# Side-chain substitutions in a nanobody designed against an archease domain-containing protein

The surface covered by this nanobody (VHH) lies on an archease domain-containing protein from a Caldisericota bacterium. It comprises a β-strand whose backbone is available for hydrogen bonding, together with parts of a neighbouring strand, a helix and nearby loops. All structures and binding effects described here are computational estimates, and confirming them would require experiments.

Target sequence: MPIEEIKHTADIGIKVTGNSIEEVFSEAAKGVVNVAIEGKVEGDEEVHSFEFNGDTKEDLLVEWLNEVLYFLYEKGLVFKNLKKIVFVGEKVMIEAKFLKPENINYLLEIKSATYHNLKIEEKGKGFEVTVIFDT

Starting nanobody sequence: QVQLQESGGGLVQAGGSLRLSCAASGSIKGILVMGWYRQAPGKEREQVAGITINGATFYADSVKGRFTISRDNDTVYLQMNSLKPEDTAVYYCAATNFYNGFDPSDINYWGQGTQVTVSS

Residues are numbered sequentially along each chain, without an antibody numbering scheme. In the starting model, binder Asn97 and Tyr99, in CDR3, pair their backbones with the target strand at Gly13 and Lys15, and binder Asp106 forms a salt bridge with that lysine. Leu32 in CDR1 rests against target Ile12 and Val35, while Ile53 and Asn54 in CDR2 reach target Leu107 and Asn34, respectively. Each round modifies the best design so far, termed the reference, and is compared with it.

1. The substitution p.Phe98Gln, in CDR3, is predicted to impair binding severely. In the reference, the phenyl ring lies across target Gly13, Lys15 and Thr130, whereas the variant cannot be placed reliably on the target. Glycine leaves the face of a strand uncovered, and a flexible, polar amide is probably less suited to covering it than a hydrophobic group.

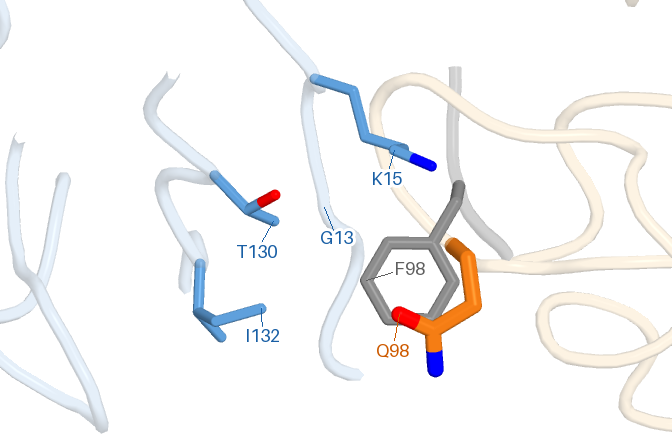
The p.Phe98Gln variant is laid onto the reference pose, with the old side chain in gray, the new one in orange, and target Gly13, Lys15, Thr130 and Ile132 in blue. Here and below, any dashes link polar atoms that lie close in one sampled model; a bond that most other predictions lack is treated as absent in the text.

2. With p.Ile28Thr + p.Phe98Ile, predicted affinity is higher, and the variant becomes the reference. Binder position 28, in CDR1, has no persistent target contact with either residue. Ile98 covers target Gly13, Lys15 and Thr130 as phenylalanine does, while binder Asp103 gains a salt bridge to Lys15 and binder Asn100 loses its hydrogen bond to that residue's backbone. A β-branched hydrophobic residue may suit the strand-like conformation of CDR3, although the two substitutions are not tested apart.

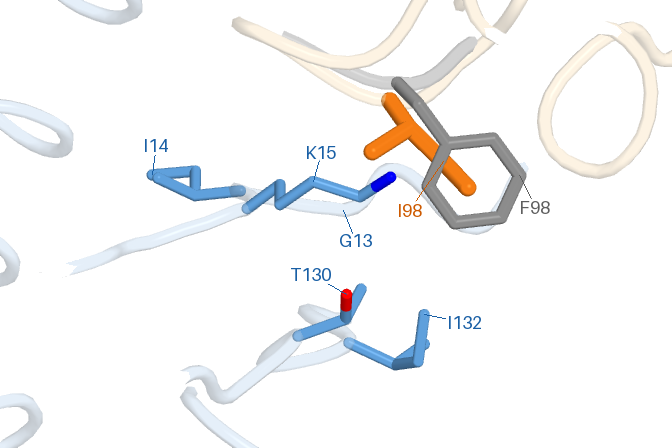
The p.Phe98Ile substitution is shown with target Gly13, Ile14, Lys15, Thr130 and Ile132.

3. The CDR2 variant p.Ile53Lys is a poorer predicted binder and is set aside. Isoleucine only grazes target Leu107, and lysine finds no lasting partner. Among other shifts, binder Tyr99 gains a hydrogen bond to target Asn34, but binder Leu32 and Asn100 lose their packing on target Ile12 and Lys15, respectively. An unpaired charge near a hydrophobic loop residue may unsettle the fit.

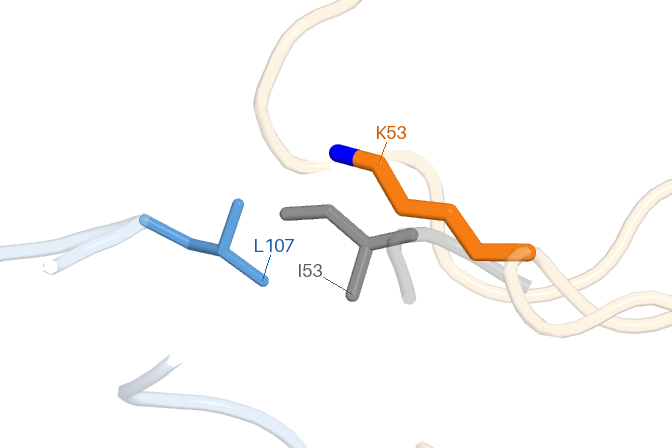
The p.Ile53Lys substitution is shown beside target Leu107.

4. For p.Tyr99Leu, the predicted effect is negative, so tyrosine stays. Leucine preserves the backbone hydrogen bonds with target Gly13 and Lys15 and the packing against Ile14 and Val35, but no longer reaches Asn34 on the target helix. Its shorter reach may account for the decline in this background, which occurs even though binder Ile98 and Asn100 gain contacts along the strand.

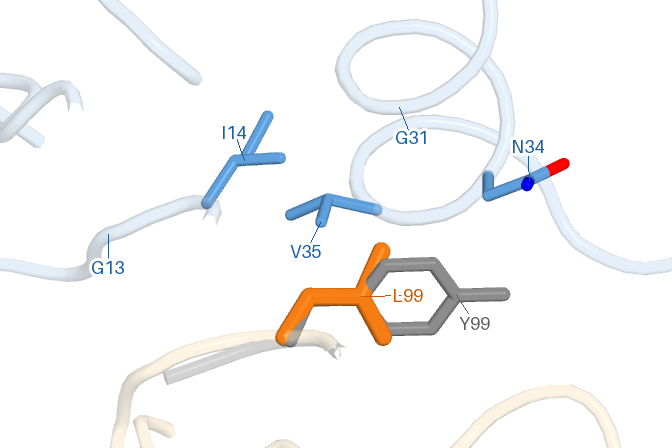
The p.Tyr99Leu substitution is shown among target Gly13, Ile14, Gly31, Asn34 and Val35.

5. Predicted affinity is much lower with p.Tyr99Gly + p.Asn100Thr, and the reference stands. The original binder residues span target Ile14, Lys15, Asn34 and Val35; without them, no dependable binding arrangement emerges. Glycine removes the side chain lying between strand and helix and makes the pairing backbone more flexible. This is a plausible cause, though threonine may contribute.

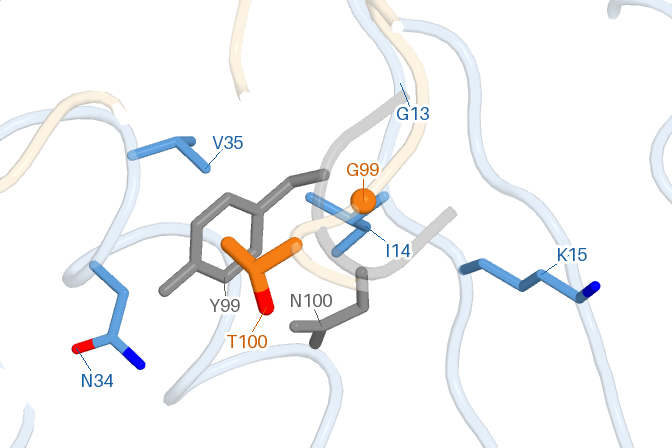
The pair p.Tyr99Gly + p.Asn100Thr is shown with target Gly13, Ile14, Lys15, Asn34 and Val35.

6. Combining p.Asn54Arg + p.Asn100Tyr gives a far poorer predicted binder, which is discarded. In the reference, binder Asn54 lightly brushes target Asn34 and Leu107, and binder Asn100 lies against target Lys15. Both replacements are considerably larger and might crowd the interface, but the variant's placement is too uncertain to show whether either does.

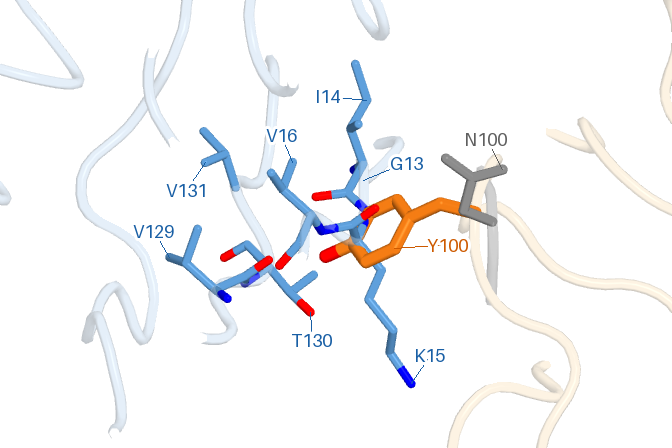
The p.Asn100Tyr substitution is shown with the variant laid onto the reference pose, near target Gly13 to Val16 and Val129 to Val131.

7. Predicted affinity is essentially unchanged by p.Leu32Ile + p.Asn100Ser, and the reference is retained. Binder Ile32 meets target Ile12 and Val35 as leucine does, and Ser100 maintains the contact with target Lys15. Binder Ile98 exchanges its packing on target Lys15 and Thr130 for Ile14. Both substitutions conserve polarity and approximate size, which probably explains why they are tolerated.

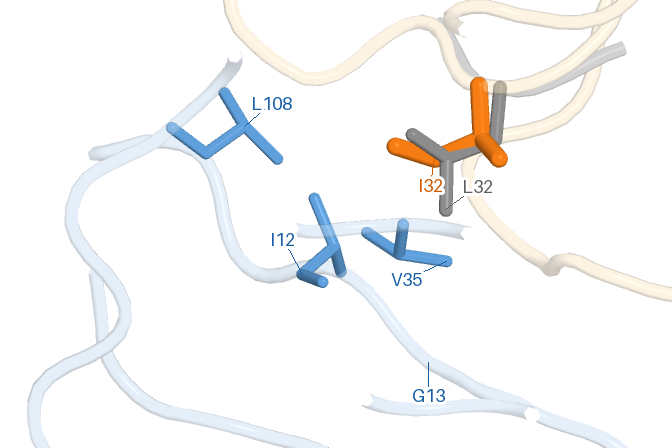
The p.Leu32Ile substitution is shown with target Ile12, Gly13, Val35 and Leu108.

8. In CDR1, p.Gly30Tyr is predicted to improve binding and is carried forward. Glycine scarcely reaches target Ala10 and Ile12, whereas tyrosine packs against both and extends to target Leu108 and Thr135. The ring appears to cover a largely nonpolar patch where the strand meets the surrounding loops. Because the substitution is made alone, the gain can be assigned to it, and it comes despite binder Asn100 losing its packing on target Lys15.

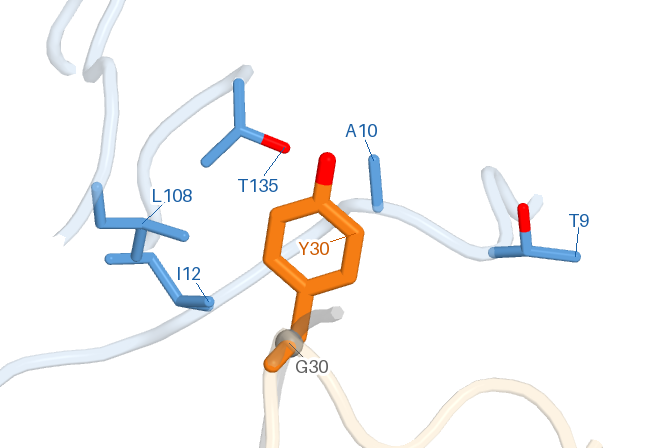
The p.Gly30Tyr substitution is shown with target Thr9, Ala10, Ile12, Leu108 and Thr135.

9. The predicted effect of p.Tyr30Ser + p.Ile98Phe is strongly negative, and neither is kept. Serine retains only a glancing contact with target Ile12, and adjacent binder Lys29 parts from target Leu108. Phe98 still covers target Gly13 and Thr130, trading Lys15 for Ile132. Renewed contacts from binder Ile53 and Asn100 do not compensate. Uncovering the patch beneath Tyr30 is a likely cost, although the return to phenylalanine may add to it.

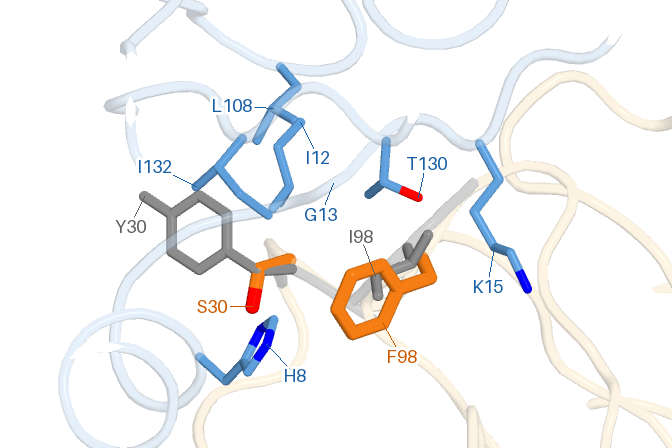
The pair p.Tyr30Ser + p.Ile98Phe is shown with target Ile12, Gly13, Lys15, Leu108, Thr130 and Ile132.

10. With p.Tyr30Ile + p.Ile98Pro, predicted affinity is far lower, leaving the reference in place. No trustworthy complex is obtained, so the fate of the contacts around target Ile12 and Gly13 is unknown. Proline restricts the backbone between binder Asn97 and Tyr99 and could distort their strand pairing, while isoleucine at position 30 offers less reach than tyrosine.

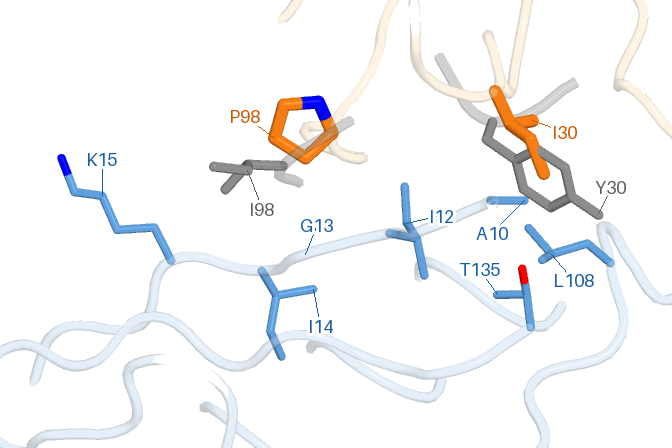
The pair p.Tyr30Ile + p.Ile98Pro is shown with target Ala10, Ile12 to Lys15, Leu108 and Thr135.

11. The variant p.Val33Thr is a better predicted binder and becomes the reference. This CDR1 position makes no sustained contact with the target before or after. Elsewhere, binder Tyr99 gains a hydrogen bond to target Asn34, and binder Asp103 comes near the like charge of target Glu128. Threonine keeps the shape of valine while introducing a hydroxyl, so it may adjust how the binder loops sit, but the contacts give no direct explanation.

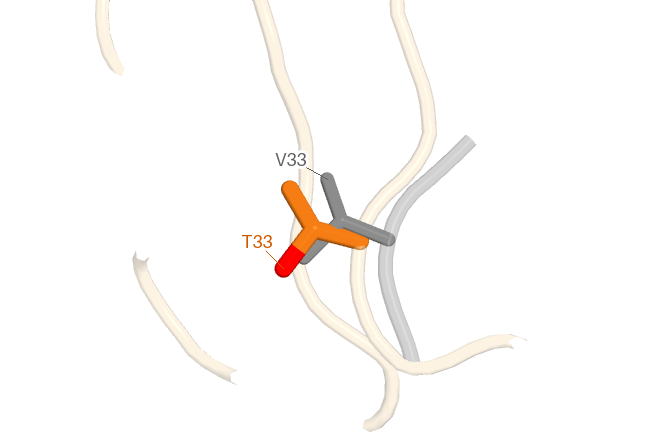
The p.Val33Thr substitution is shown with no target residue close enough to draw.

12. Together, p.Leu32Phe + p.Asp103Leu are predicted to impair binding greatly and are dropped. Leu103 cannot form the aspartate's salt bridge and hardly touches target Lys15, although the like-charge approach to target Glu128 also disappears. Phe32 still meets target Ile12 and Val35, but binder Lys29 loses target Leu108 and binder Tyr30 loses target Thr135. The cost may come from the missing charge pair, from a larger ring displacing CDR1, or from both.

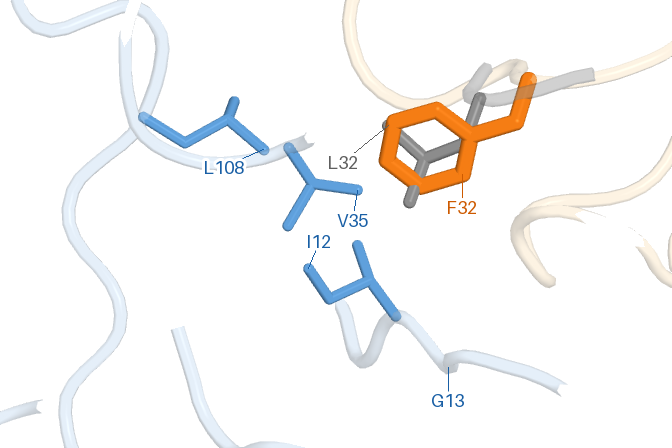
The p.Leu32Phe substitution is shown with target Ile12, Gly13, Val35 and Leu108.

13. For p.Phe58Asp + p.Pro104Ile, the predicted effect is positive, and both enter the reference. Neither position, in CDR2 and CDR3 respectively, engages the target steadily in either form. Binder Asn97 now packs against target Ile12, and binder Asn100 recovers its packing on target Lys15 and its hydrogen bond to that backbone, while binder Ile98 loses its contact with the lysine. Removing proline might let CDR3 settle along the strand, but the contribution of each substitution is unresolved.

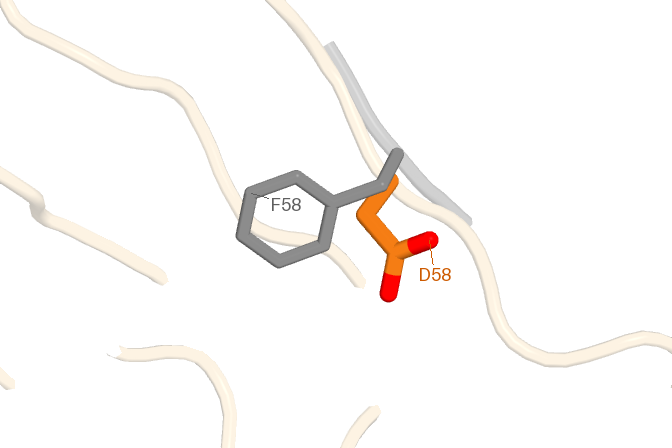
The p.Phe58Asp substitution is shown with no target residue within drawing distance.

14. Predicted affinity is lower with p.Ile98Val + p.Asn100Ser, which is not adopted. Valine, one carbon smaller, covers target Gly13 but falls short of Thr130. Serine gives up the hydrogen bond to the backbone of target Lys15 and most of its packing there. Since Ser100 is tolerated in round 7, valine may be responsible, although the earlier reference has no such hydrogen bond to lose.

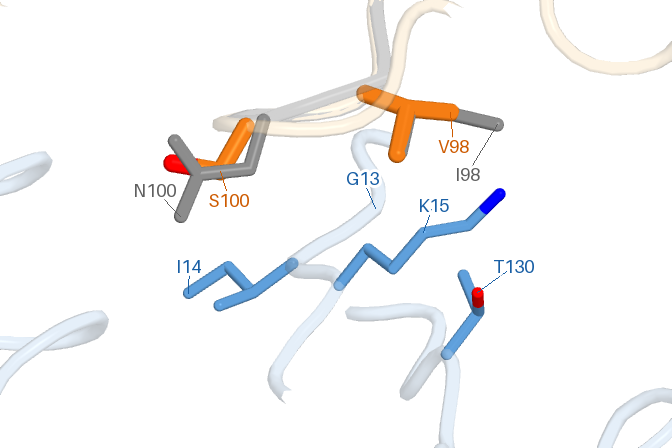
The pair p.Ile98Val + p.Asn100Ser is shown with target Gly13, Ile14, Lys15 and Thr130.

15. The predicted effect of p.Asp103Glu is roughly neutral, and aspartate remains. Glutamate preserves both the salt bridge with target Lys15 and the proximity to target Glu128. The flexible lysine can presumably accommodate either acid, suggesting that exact side-chain length matters little here.

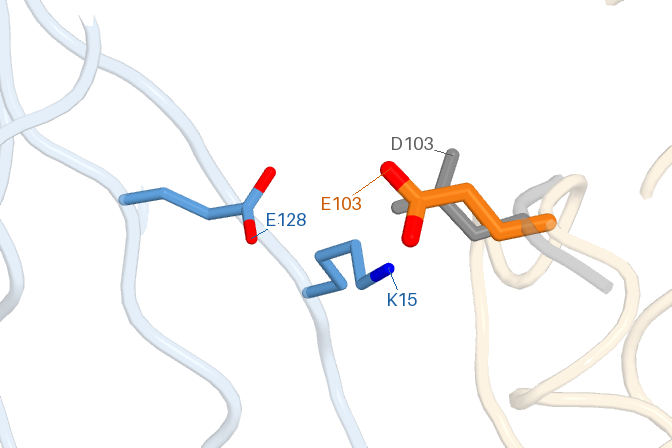
The p.Asp103Glu substitution is shown with target Lys15 and Glu128.

16. Applied to the present reference, p.Tyr99Leu leaves predicted affinity about the same and is not carried forward. Leucine again keeps the strand pairing and the contacts with target Ile14 and Val35, while losing target Asn34, this time including a hydrogen bond. Binder Asn54, however, gains a hydrogen bond to the backbone of Asn34. This compensation may explain the contrast with round 4, and the comparison shows that a substitution's predicted cost depends on its background.

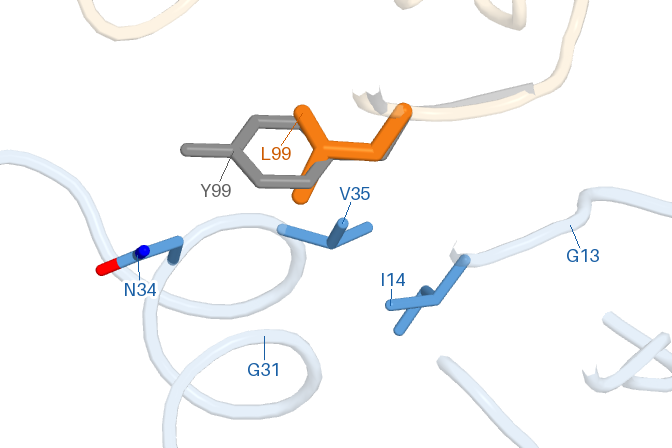
The p.Tyr99Leu substitution is shown in this background with target Gly13, Ile14, Gly31, Asn34 and Val35.

17. The variant p.Leu32Tyr + p.Asp103Tyr is a much poorer predicted binder, and the reference holds. Tyr32 adds a hydrogen bond to the backbone of target Val35, and Tyr103 lies against target Lys15 and Glu128, hydrogen bonding to the latter. Yet the salt bridge from position 103 is gone, as is the hydrogen bond from binder Tyr99 to target Asn34. As in round 12, CDR1 also loses contacts with target Leu108 and Thr135. The new interactions apparently cannot offset these losses.

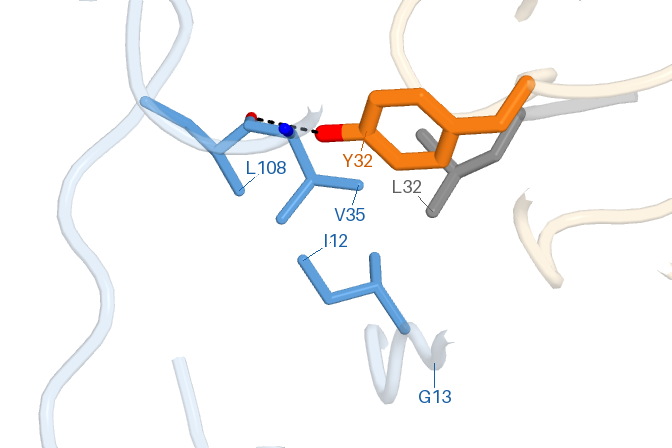
The p.Leu32Tyr substitution is shown with target Ile12, Gly13, Val35 and Leu108.

18. Introducing p.Tyr30Val + p.Asp106Phe is predicted to impair binding sharply, so neither is retained. Valine contacts only target Ile12, giving up Ala10, Leu108 and Thr135. Phe106 rests on target Lys15 without pairing with its charge, and that lysine also loses its salt bridge with binder Asp103 and its backbone hydrogen bond with binder Asn100. Despite some added CDR2 contacts, both the nonpolar patch and the charged site seem weakened, and either could dominate.

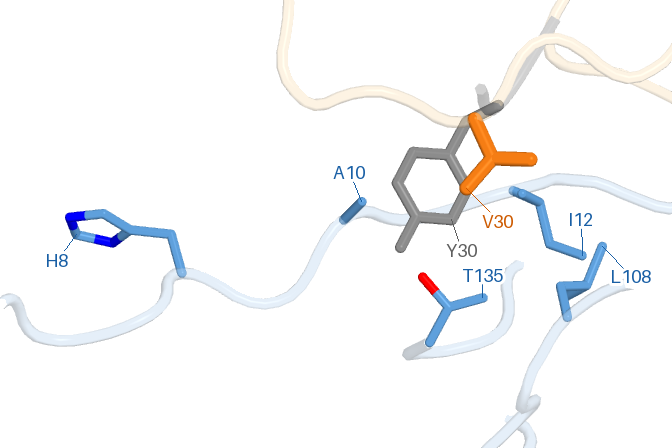
The p.Tyr30Val substitution is shown with target His8, Ala10, Ile12, Leu108 and Thr135.

The best design overall is the reference established in round 13, whose predicted affinity is much higher than that of the starting nanobody. It carries p.Ile28Thr + p.Gly30Tyr + p.Val33Thr + p.Phe58Asp + p.Phe98Ile + p.Pro104Ile, and its interface is modelled with confidence.

Final nanobody sequence: QVQLQESGGGLVQAGGSLRLSCAASGSTKYILTMGWYRQAPGKEREQVAGITINGATDYADSVKGRFTISRDNDTVYLQMNSLKPEDTAVYYCAATNIYNGFDISDINYWGQGTQVTVSS

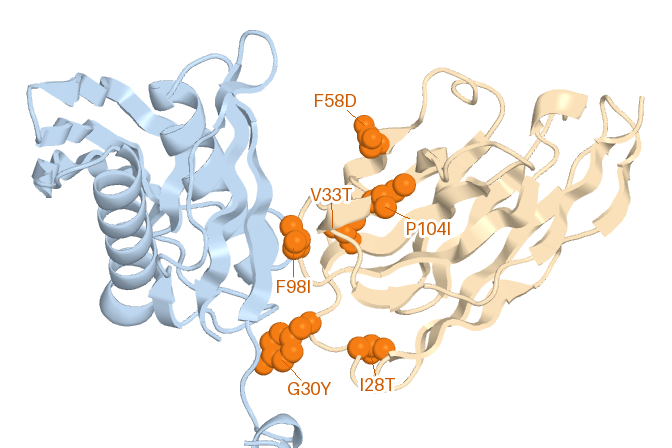
The whole final complex is shown with the target in pale blue, the binder in pale orange, and side chains that differ from the start as orange spheres.

The predictions favor a binder whose CDR3 pairs with the target strand through the backbones of positions 97 and 99. Between them, position 98 is best served by a hydrophobic residue long enough to span target Gly13 and Thr130, as isoleucine does. Position 99 calls for a substantial side chain against target Ile14 and Val35: tyrosine also reaches Asn34, and leucine matches it in only one of the two backgrounds tested. Around target Lys15, the preferred binder residues are a small polar one at 100, with asparagine the safer choice, either acid at 103, and aspartate at 106.

In CDR1, the predictions favor tyrosine at 30, covering target Ala10, Ile12, Leu108 and Thr135, and leucine or isoleucine at 32, against target Ile12 and Val35. Binder residues outside the contact surface also help, namely Thr33 and the combination of Asp58 with Ile104. Glutamine at 98 and lysine at 53 are disfavored individually. On the less direct evidence of paired substitutions, the predictions also argue against smaller side chains at 30, aromatic rings at 32, proline or glycine in the strand-pairing segment, bulky residues at 54 and 100, and removal of the acids that meet target Lys15.